The target was a nucleotide-diphospho-sugar transferase domain-containing protein from Strongyloidea.

Target sequence, possibly a single domain: MVLLQTMFRRHCVVAEVLKTTDWVLFIDADIGIVNPTRLIEEFIDTRYDLTFYDRFCSWEVAMGSYIVKNTQFSRSFLLNFANFETHLPDSFHGSDNGAIHAYLLETLMPESRREAHVCYSIWHQSTGFDDLFLYEACIRSILGSQRNFEKVRIVRKGTGWVRDIWITGSMWSPERDFMLHGMKESDRSAFPDGLFSKMRSLISSRFRWYPPLTKDLDLQQCSTGNVEWHYDMRLRVPRATVEEQLREMARVVELERWSALGRVKDYL

Starting nanobody, numbered sequentially along the chain: QLQLVESGGGLVQAGGSLRLSCTASGSTGYMGWFRQGPGKEREFVAVIFSHDGAAYYVDSVKGRFTISRDNAKNTLYLQMNSLKSEDTAVYYCAATTENNPYILYWGKGTRVTVSS

Folding the sequences together gives this model.
Amino acid sequence: MVLLQTMFRRHCVVAEVLKTTDWVLFIDADIGIVNPTRLIEEFIDTRYDLTFYDRFCSWEVAMGSYIVKNTQFSRSFLLNFANFETHLPDSFHGSDNGAIHAYLLETLMPESRREAHVCYSIWHQSTGFDDLFLYEACIRSILGSQRNFEKVRIVRKGTGWVRDIWITGSMWSPERDFMLHGMKESDRSAFPDGLFSKMRSLISSRFRWYPPLTKDLDLQQCSTGNVEWHYDMRLRVPRATVEEQLREMARVVELERWSALGRVKDYL
Amino acid sequence: QLQLVESGGGLVQAGGSLRLSCTASGSTGYMGWFRQGPGKEREFVAVIFSHDGAAYYVDSVKGRFTISRDNAKNTLYLQMNSLKSEDTAVYYCAATTENNPYILYWGKGTRVTVSS
């Protein structure tokens, strides 16, 4: 087996784990379950082998979490995606979050490959997050209204099981939220200007990451199955408070998508 | 599919005004304006979102341009006041359908020239 980058290797591991169970929920290590009374079964639809979510703060199909059914299709899908790493351009490519867009098109809409040539050109010339997001918008415009492709779906933005924590200043509501992405202190530095282009300067202090935990997890207790989460209860807020900030983020994203789709036209 | 026809472009002196119109052949979701100046990339100018009627503008036109729509006529307007030479561009109407925010439909554009 060829050594793959860590970001792609994890999908190969999921394909192997799938052989031993009917369903897998993949979550990145910095995703925390803030509302354990909710059930992942809310998001399972047996008609689909793979379920992805549309990232709230962008139009990116996120590879940090997905739901996958044990089928030959899904195991092959994940293995072939892990091997897609060899098709990454030398540009600012976004790793698996970037690659999944081209991979979805090649796998689910191969008849549109010629139309996607302009999108691949943007990707191969990408120099930063602005160009990467432009490439992703280009692909998403070709995928079009199809959120559901025979065996694969992308759930509607805002209806998934997980969202980024910083878009609400780390606040959450048990009436709305299930899982949050960005639960580790290292995530403070993961969301600086590089991920947020100059068009995202509007997402300043109101959308900043704040420490969600009052103290470190006791990792010594992991072997016993007991992990005490020390969520800062001051960050637990009414639904209306979270929804207000999510609406503001949605408007920023809608405006940025509108602008990006306009710029894609210039390349066509 | 959805067709968009712009009108109202022309030659105008700096400080003057023009009103652009765009008529859609059917129901739209978001509607708005882009422009492309000589040797420049196409840029966002203004947009109206269907779900709450909110309007957004690029900073360079705030306070001078006003976007509005008449849903009964499927018509979008851009009132452009206090025009500057840097507003010279081909102005394009763009829209989505209500069901697909990822596909923009485009008009052929209408030229606005602002002479100093």
């Amino acid at each position: 087996m060829v050594l793959l980058q860590t970001m792609f290797r994890r999908h190969c591991v999921v394909a192997e784990v799938l052989k031993t169970t009917d369903w897998v929920l993949f979550i990145d290590a910095d995703i925390g379950i803030v509302n354990p009374t909710r059930l992942i079964e809310e998001f399972i639809d047996t008609r689909y082998d793979l379920t992805f979510y549309d990232r709230f703060c962008s139009w990116e199909v996120a590879m940090g979490s997905y739901i996958v059914k044990n089928t030959q299709f899904s195991r092959s899908f994940l293995l072939n995606f892990a091997n897609f790493e060899t098709h990454l351009p030398d540009s600012f490519h976004g790793s698996d979050n970037g690659a999944i867009h081209a991979y979805l098109l090649e796998t689910l809409m191969p008849e549109s490959r010629r139309e996607a040539h302009v999108c691949y050109s943007i990707w191969h010339q990408s120099t930063g997050f602005d160009d990467l997001f432009l490439y992703e918008a280009c692909i998403r415009s070709i995928l079009g209204s199809q959120r559901n492709f025979e065996k694969v779906r992308i759930v509607r933005k805002g209806t998934g099981w997980v969202r980024d924590i910083w878009i609400t200043g780390s606040m959450w509501s048990p009436e709305r939220d299930f899982m949050l992405h960005g639960m580790k202190e290292s995530d403070r530095s993961a969301f600086p200007d590089g991920l947020f282009s100059k068009m995202r300067s509007l997402i300043s202090s109101r959308f900043r990451w704040y420490p969600p935990l009052t103290k470190d997890l006791d990792l010594q207790q992991c072997s016993t199955g007991n992990v005490e989460w020390h969520y800062d209860m001051r960050l637990r807020v009414p639904r209306a408070t979270v929804e207000e900030q999510l609406r503001e983020m949605a408007r920023v994203v809608e405006l940025e998508r509108w602008s990006a789709l306009g710029r894609v036209k210039d390349y066509l | 599919q959805l067709q968009l026809v712009e009108s109202g472009g022309g030659l105008v002196q700096a400080g003057g005004s023009l009103r652009l119109s765009c008529t859609a052949s059917g129901s739209t979701g978001y509607m708005g304006w882009f422009r492309q100046g000589p040797g420049k990339e196409r840029e966002f100018v203004a947009v109206i979102f269907s779900h709450d009627g909110a309007a957004y503008y690029v900073d360079s036109v705030k306070g001078r341009f006003t976007i509005s729509r008449d849903n009964a006529k499927n018509t979008l307007y851009l009132q452009m006041n206090s025009l500057k030479s840097e507003d010279t561009a081909v102005y394009y109407c763009a829209a989505t359908t209500e069901n697909n925010p990822y596909i923009l439909y485009w008009g052929k554009g209408t030229r606005v020239t602002v002479s100093s």

Every structure and outcome here came from computation, not from an assay.

The first round put arginine in place of the binder's Ile103, which had rested against Gly144 in a target loop. Predicted affinity increased, and the variant became the incumbent. Arg103 formed a salt bridge with target Glu115, a charge pairing unavailable to isoleucine. That probably outweighed the packing lost between binder Pro101 and target Arg257, and between binder Tyr102 and target Trp59.

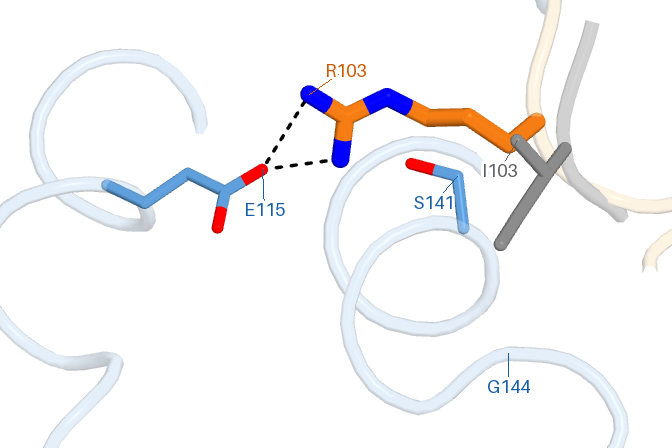
Arginine (orange) in place of Ile103 (gray), with target Glu115, Ser141 and Gly144 in blue. Here and below, any dashes link polar atoms that lie close in one sampled model; the text goes by what most predictions agree on, which may be fewer bonds.

Round two tried valine in place of the binder's Phe49, whose ring lay against Glu254 and Leu255 on a target helix. The variant ranked far lower than the incumbent. It could not be placed on the target with confidence, so the explanation is tentative: valine may have been too short to cover that patch.

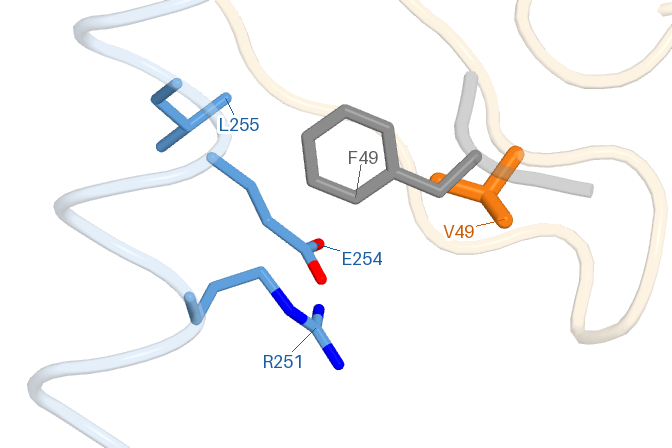
Valine in place of Phe49, overlaid on the earlier design's pose, with target Arg251, Glu254 and Leu255.

In round three, alanine stood in place of the binder's Tyr102, which in the incumbent contacted target Ser145 and Arg257. The substitution was predicted to weaken binding and was dropped. Ala102 made a backbone hydrogen bond to target Ser141, but a methyl group presumably could not replace a ring lying along the arginine side chain.

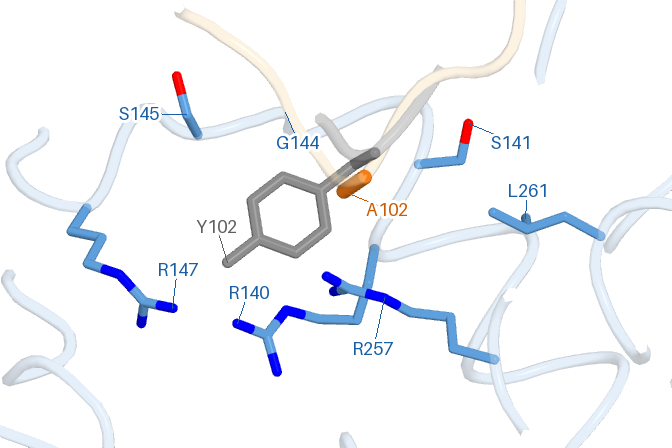
Alanine in place of Tyr102, with target residues including Ser141, Ser145 and Arg257.

Serine in place of Leu104 followed in round four, at a binder position that nestled against target Trp258 and Leu261. This was computed to be strongly unfavorable. No reliable pose emerged, though a small polar side chain would be expected to match those hydrophobic neighbors poorly.

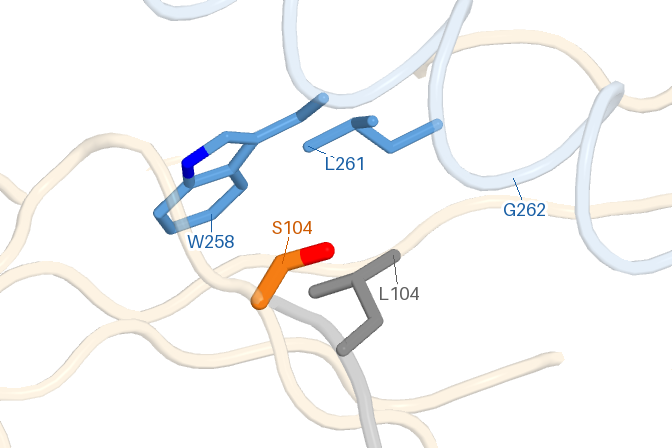
Serine in place of Leu104, beside target Trp258, Leu261 and Gly262.

Round five combined two binder substitutions, tyrosine in place of Asp52 and phenylalanine in place of Tyr102. The aspartate had formed a salt bridge with target Arg251, while Tyr102 had leaned on target Ser145 and Arg257. Predicted affinity decreased sharply. Tyr52 found no lasting partner, whereas Phe102 lay against target Arg140 and Arg257 and hydrogen-bonded through its backbone to Ser141. The lost salt bridge was a plausible cause, but neither substitution was tested alone.

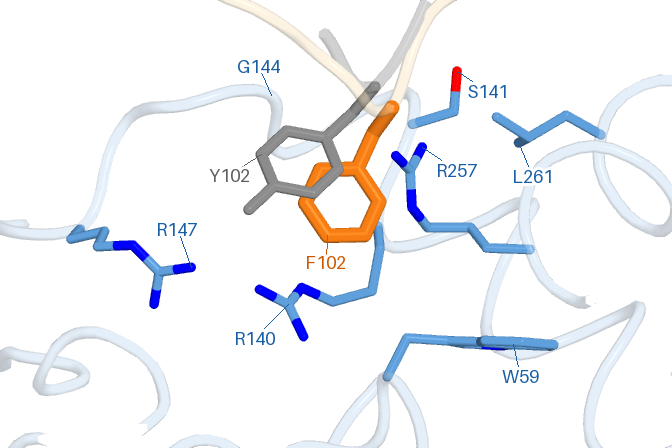
Phenylalanine in place of Tyr102, with target residues including Arg140, Ser141 and Arg257.

Round six placed tryptophan in place of Phe49, the binder ring covering target Glu254 and Leu255. Binding was predicted to weaken greatly, and the incumbent stayed. As with valine, the pose was uncertain. Together the two results suggested a site sensitive to size and shape, where being hydrophobic or aromatic was not enough.

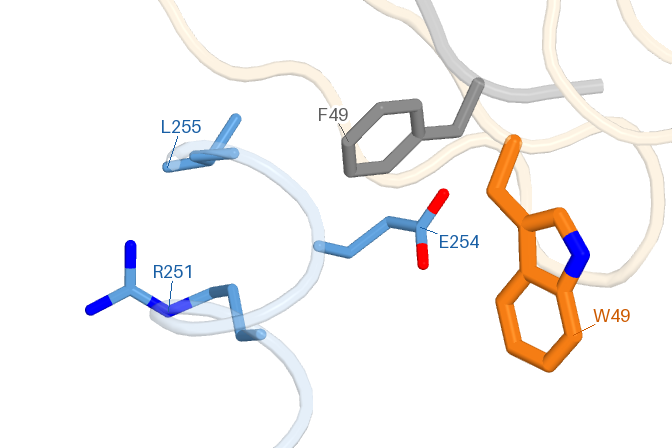
Tryptophan in place of Phe49, near target Arg251, Glu254 and Leu255.

The seventh round introduced threonine in place of the binder's Pro101, which only grazed target Ser145. This variant ranked higher and took over as the incumbent, carrying Arg103 with it. The backbone of Thr101 hydrogen-bonded to target Arg257, and binder Phe44 gained contact with target Ser259. Removing proline's ring constraint may have let the binder loop settle more comfortably against the target.

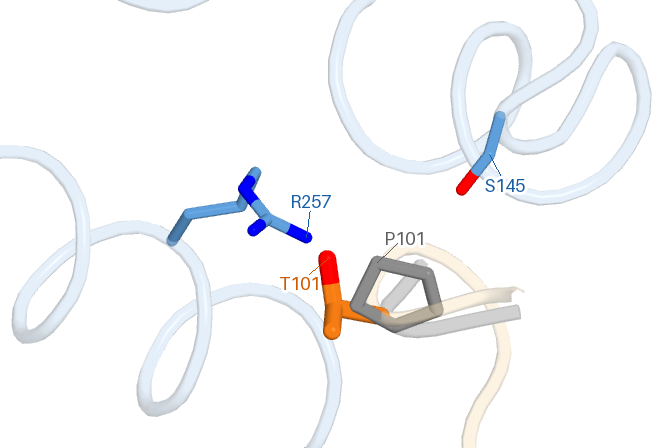
Threonine in place of Pro101, with target Ser145 and Arg257.

Round eight tested asparagine in place of the binder's Tyr30, which hydrogen-bonded to target Glu254 and lay against both it and Trp258. Predicted affinity was essentially unchanged, so the incumbent was kept. Asn30 touched only Trp258. The salt bridge from binder Glu41 to target Arg263 also disappeared, as did the packing of binder Arg42 and Asn100 against target Lys265 and Ser145, respectively. The tyrosine's bond to Glu254 appeared to be dispensable.

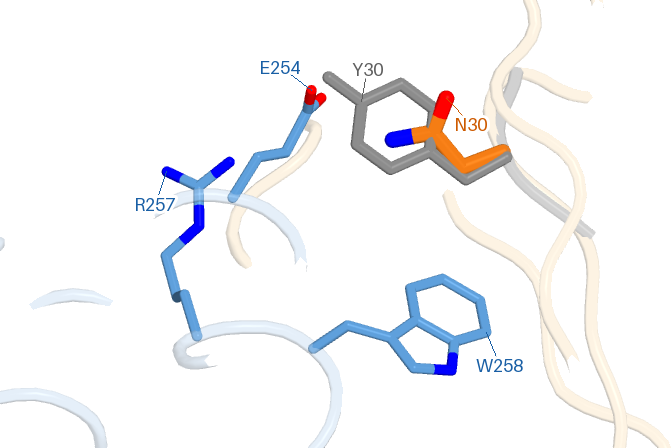
Asparagine in place of Tyr30, with target Glu254, Arg257 and Trp258.

In round nine, lysine went in place of the binder's Phe49, over target Glu254 and Leu255. The substitution was computed to be highly unfavorable. Lys49 held no stable contact, even with the glutamate nearby. Binder residues 100 to 102 picked up contacts, while binder Tyr30 lost its packing against Glu254 and binder Glu41 its salt bridge. A flexible, charged chain seemed unable to supply the nonpolar surface of the phenyl ring.

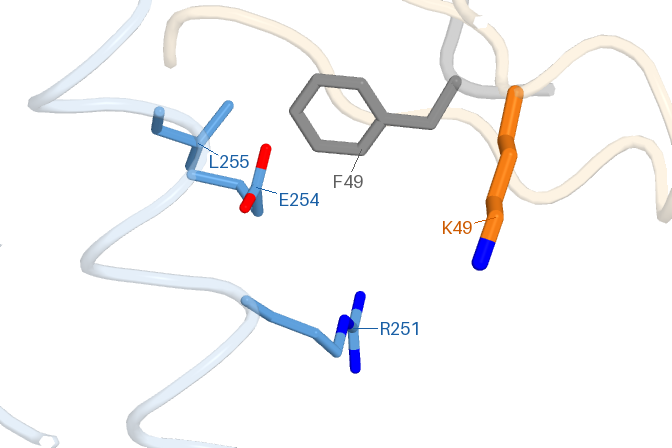
Lysine in place of Phe49, with target Arg251, Glu254 and Leu255.

Round ten put serine in place of the binder's Asn100, which sat against target Gly144 and Ser145 and hydrogen-bonded to the latter's backbone. The variant ranked lower. Ser100 preserved both the bond and the packing at Ser145 but no longer reached Gly144, so the shorter side chain probably covered too little of this loop.

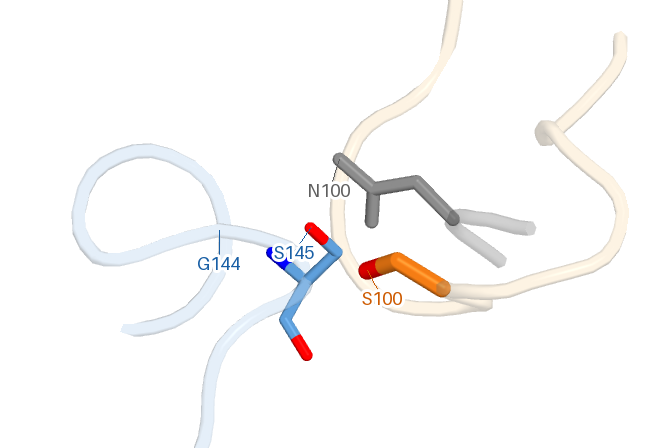
Serine in place of Asn100, beside target Gly144 and Ser145.

Leucine in place of Tyr30 came in round eleven, again removing the binder's hydroxyl bond to target Glu254 and its ring against Glu254 and Trp258. The variant ranked about level with the incumbent and was not adopted. Leu30 still touched both residues. Elsewhere, binder Glu41, Phe44 and Tyr102 lost interactions with target Arg263, Ser259 and Arg140, respectively. As with asparagine, the result implied that position 30 did not need an aromatic ring.

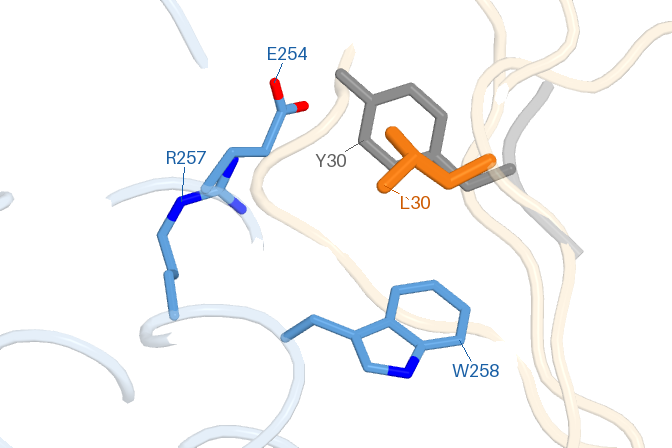
Leucine in place of Tyr30, with target Glu254, Arg257 and Trp258.

Round twelve paired valine in place of Met31 with arginine in place of Gly32. Both original binder residues had only brushed target Trp258. Predicted affinity decreased steeply, and no dependable binding geometry was found. A long arginine where there had been no side chain might have crowded Trp258, or losing methionine might have disturbed the nanobody's own packing; the two effects could not be separated.

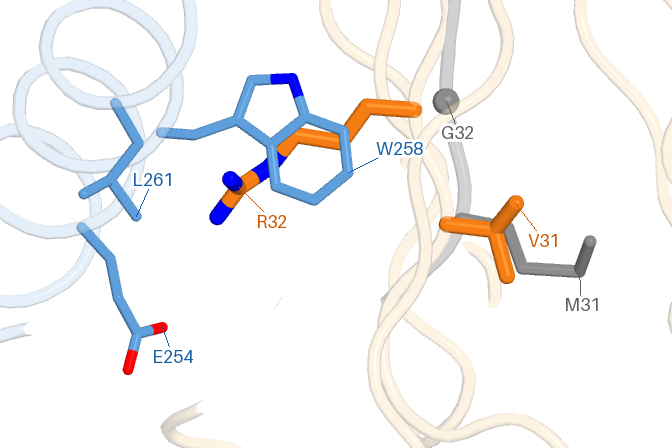
Valine in place of Met31 and arginine in place of Gly32, overlaid on the earlier design's pose, with target Glu254, Trp258 and Leu261.

In round thirteen, the binder received alanine in place of His51 and tyrosine in place of Asn100. His51 had no consistent partner, while Asn100 engaged target Gly144 and Ser145. The pair was predicted to weaken binding. Ala51 likewise stayed out of contact, Tyr100 merely skimmed target Ser145 and Arg147, and binder Tyr102 lost its hydrogen bond to target Arg140. A poor fit of the bulky ring against the loop would agree with the serine result, although a contribution from Ala51 could not be excluded.

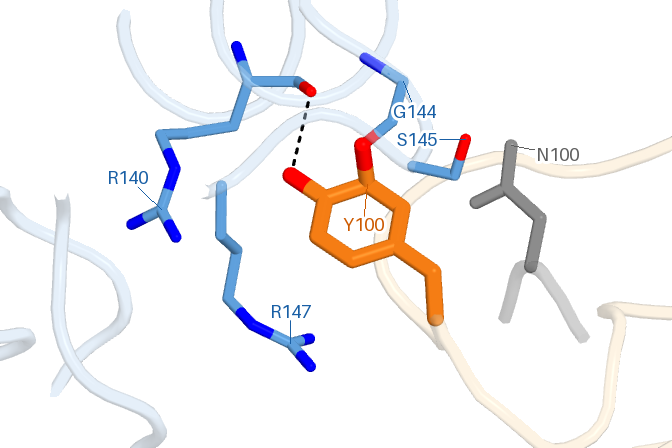
Tyrosine in place of Asn100, with target Arg140, Gly144, Ser145 and Arg147.

Round fourteen tried aspartate in place of the binder's Tyr102, which in this incumbent hydrogen-bonded to target Asp54 and Arg140 and rested against Arg140 and Arg257. The change was computed to be unfavorable. Asp102 formed a salt bridge with Arg257 and touched target Gly144. Read alongside alanine, this suggested that the site valued tyrosine's reach and broad surface above a complementary charge.

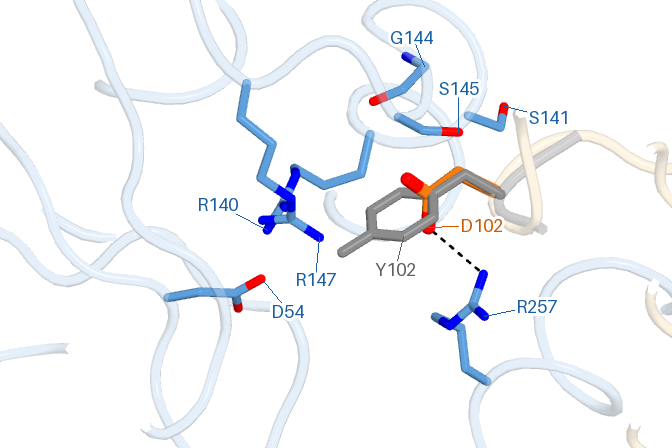
Aspartate in place of Tyr102, with target residues including Asp54, Arg140, Gly144 and Arg257.

Round fifteen brought serine in place of Tyr30 and aspartate in place of His51. The binder's tyrosine had contacted target Glu254 and Trp258, while its histidine had no regular contact. Predicted affinity increased, and both substitutions entered the incumbent. Ser30 stayed against Trp258, and Asp51 joined Asp52 in pairing with target Arg251. Binder Thr96 replaced Ala94 against Trp258, and Asn100 and Thr101 gained hydrogen bonds to target Ser141 and Ser145, respectively, though some packing was lost elsewhere. The new salt bridge was an appealing explanation, given the neutral results at position 30, but neither substitution was isolated.

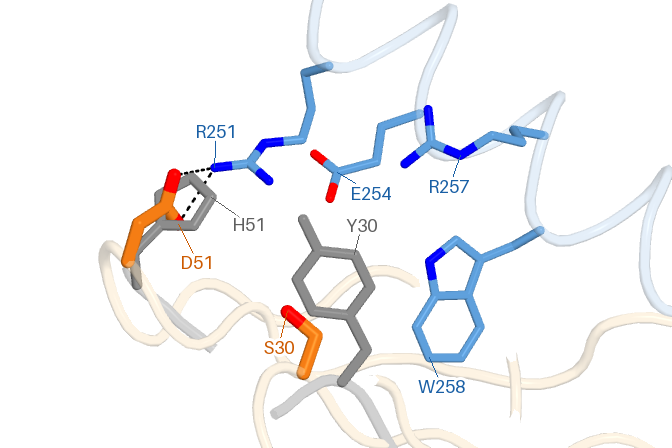
Serine in place of Tyr30 and aspartate in place of His51, with target Arg251, Glu254, Arg257 and Trp258.

Round sixteen put tryptophan in place of the binder's Leu104, which adjoined target Trp258 and Leu261. The variant ranked far lower. Trp104 touched the same residues, but the contacts just gained by binder Thr96, Asn100 and Thr101 gave way to others. The larger ring may have displaced the loop, although the contacts alone did not explain so large a drop.

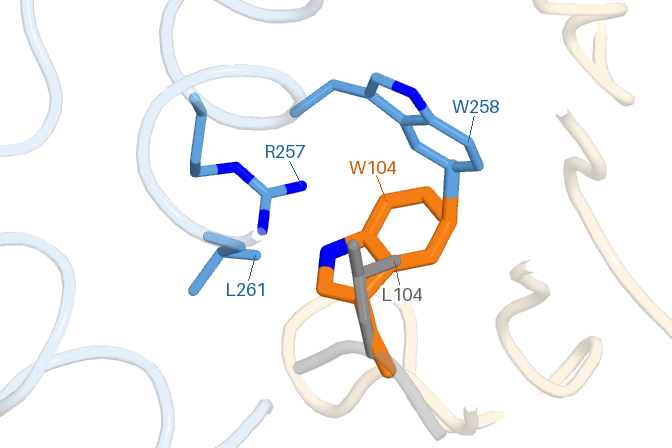
Tryptophan in place of Leu104, with target Arg257, Trp258 and Leu261.

The best design overall was the incumbent from round fifteen, which carried Ser30, Asp51, Thr101 and Arg103. It ranked far higher than the starting nanobody, and its interface was predicted with confidence.

Final sequence: QLQLVESGGGLVQAGGSLRLSCTASGSTGSMGWFRQGPGKEREFVAVIFSDDGAAYYVDSVKGRFTISRDNAKNTLYLQMNSLKSEDTAVYYCAATTENNTYRLYWGKGTRVTVSS

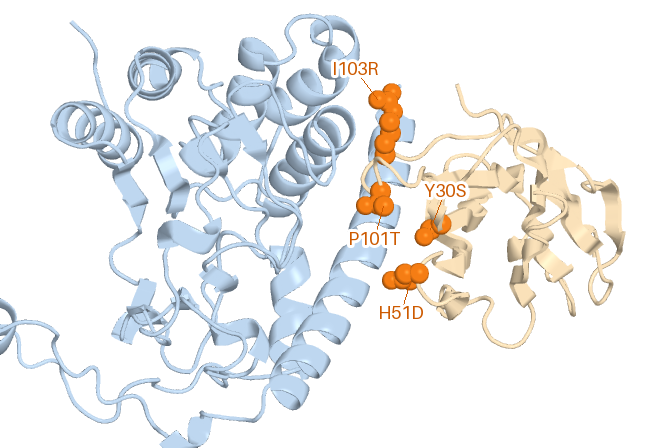
The whole final complex, with the target in pale blue, the binder in pale orange and the side chains that differ from the start as orange spheres.

The predictions favored a closely fitted hydrophobic surface along the target helix bearing Leu255, Trp258 and Leu261. On the binder, that meant phenylalanine at 49 and leucine at 104, where every replacement tried was strongly unfavorable. Binder Phe34, Phe44, Val47, Tyr56 and Trp106 lined the same helix but were never varied.

Around that core, the preferred binder offered aspartates at 51 and 52 to target Arg251, and arginine at 103 to target Glu115, although the aspartates were only examined in paired substitutions. Its loop did best with asparagine at 100 against target Gly144 and Ser145, threonine rather than proline at 101, and tyrosine at 102 reaching toward target Asp54, Arg140 and Arg257. Binder position 30 accepted both polar and aliphatic side chains, all of which kept contact with target Trp258.

The predictions argued against smaller, bulkier or charged replacements at binder position 49, serine or tryptophan at 104, and shorter side chains at 100 or 102, even when a salt bridge resulted. Valine at 31 with arginine at 32 was also disfavored, as were the pairs containing tyrosine at 52 or 100.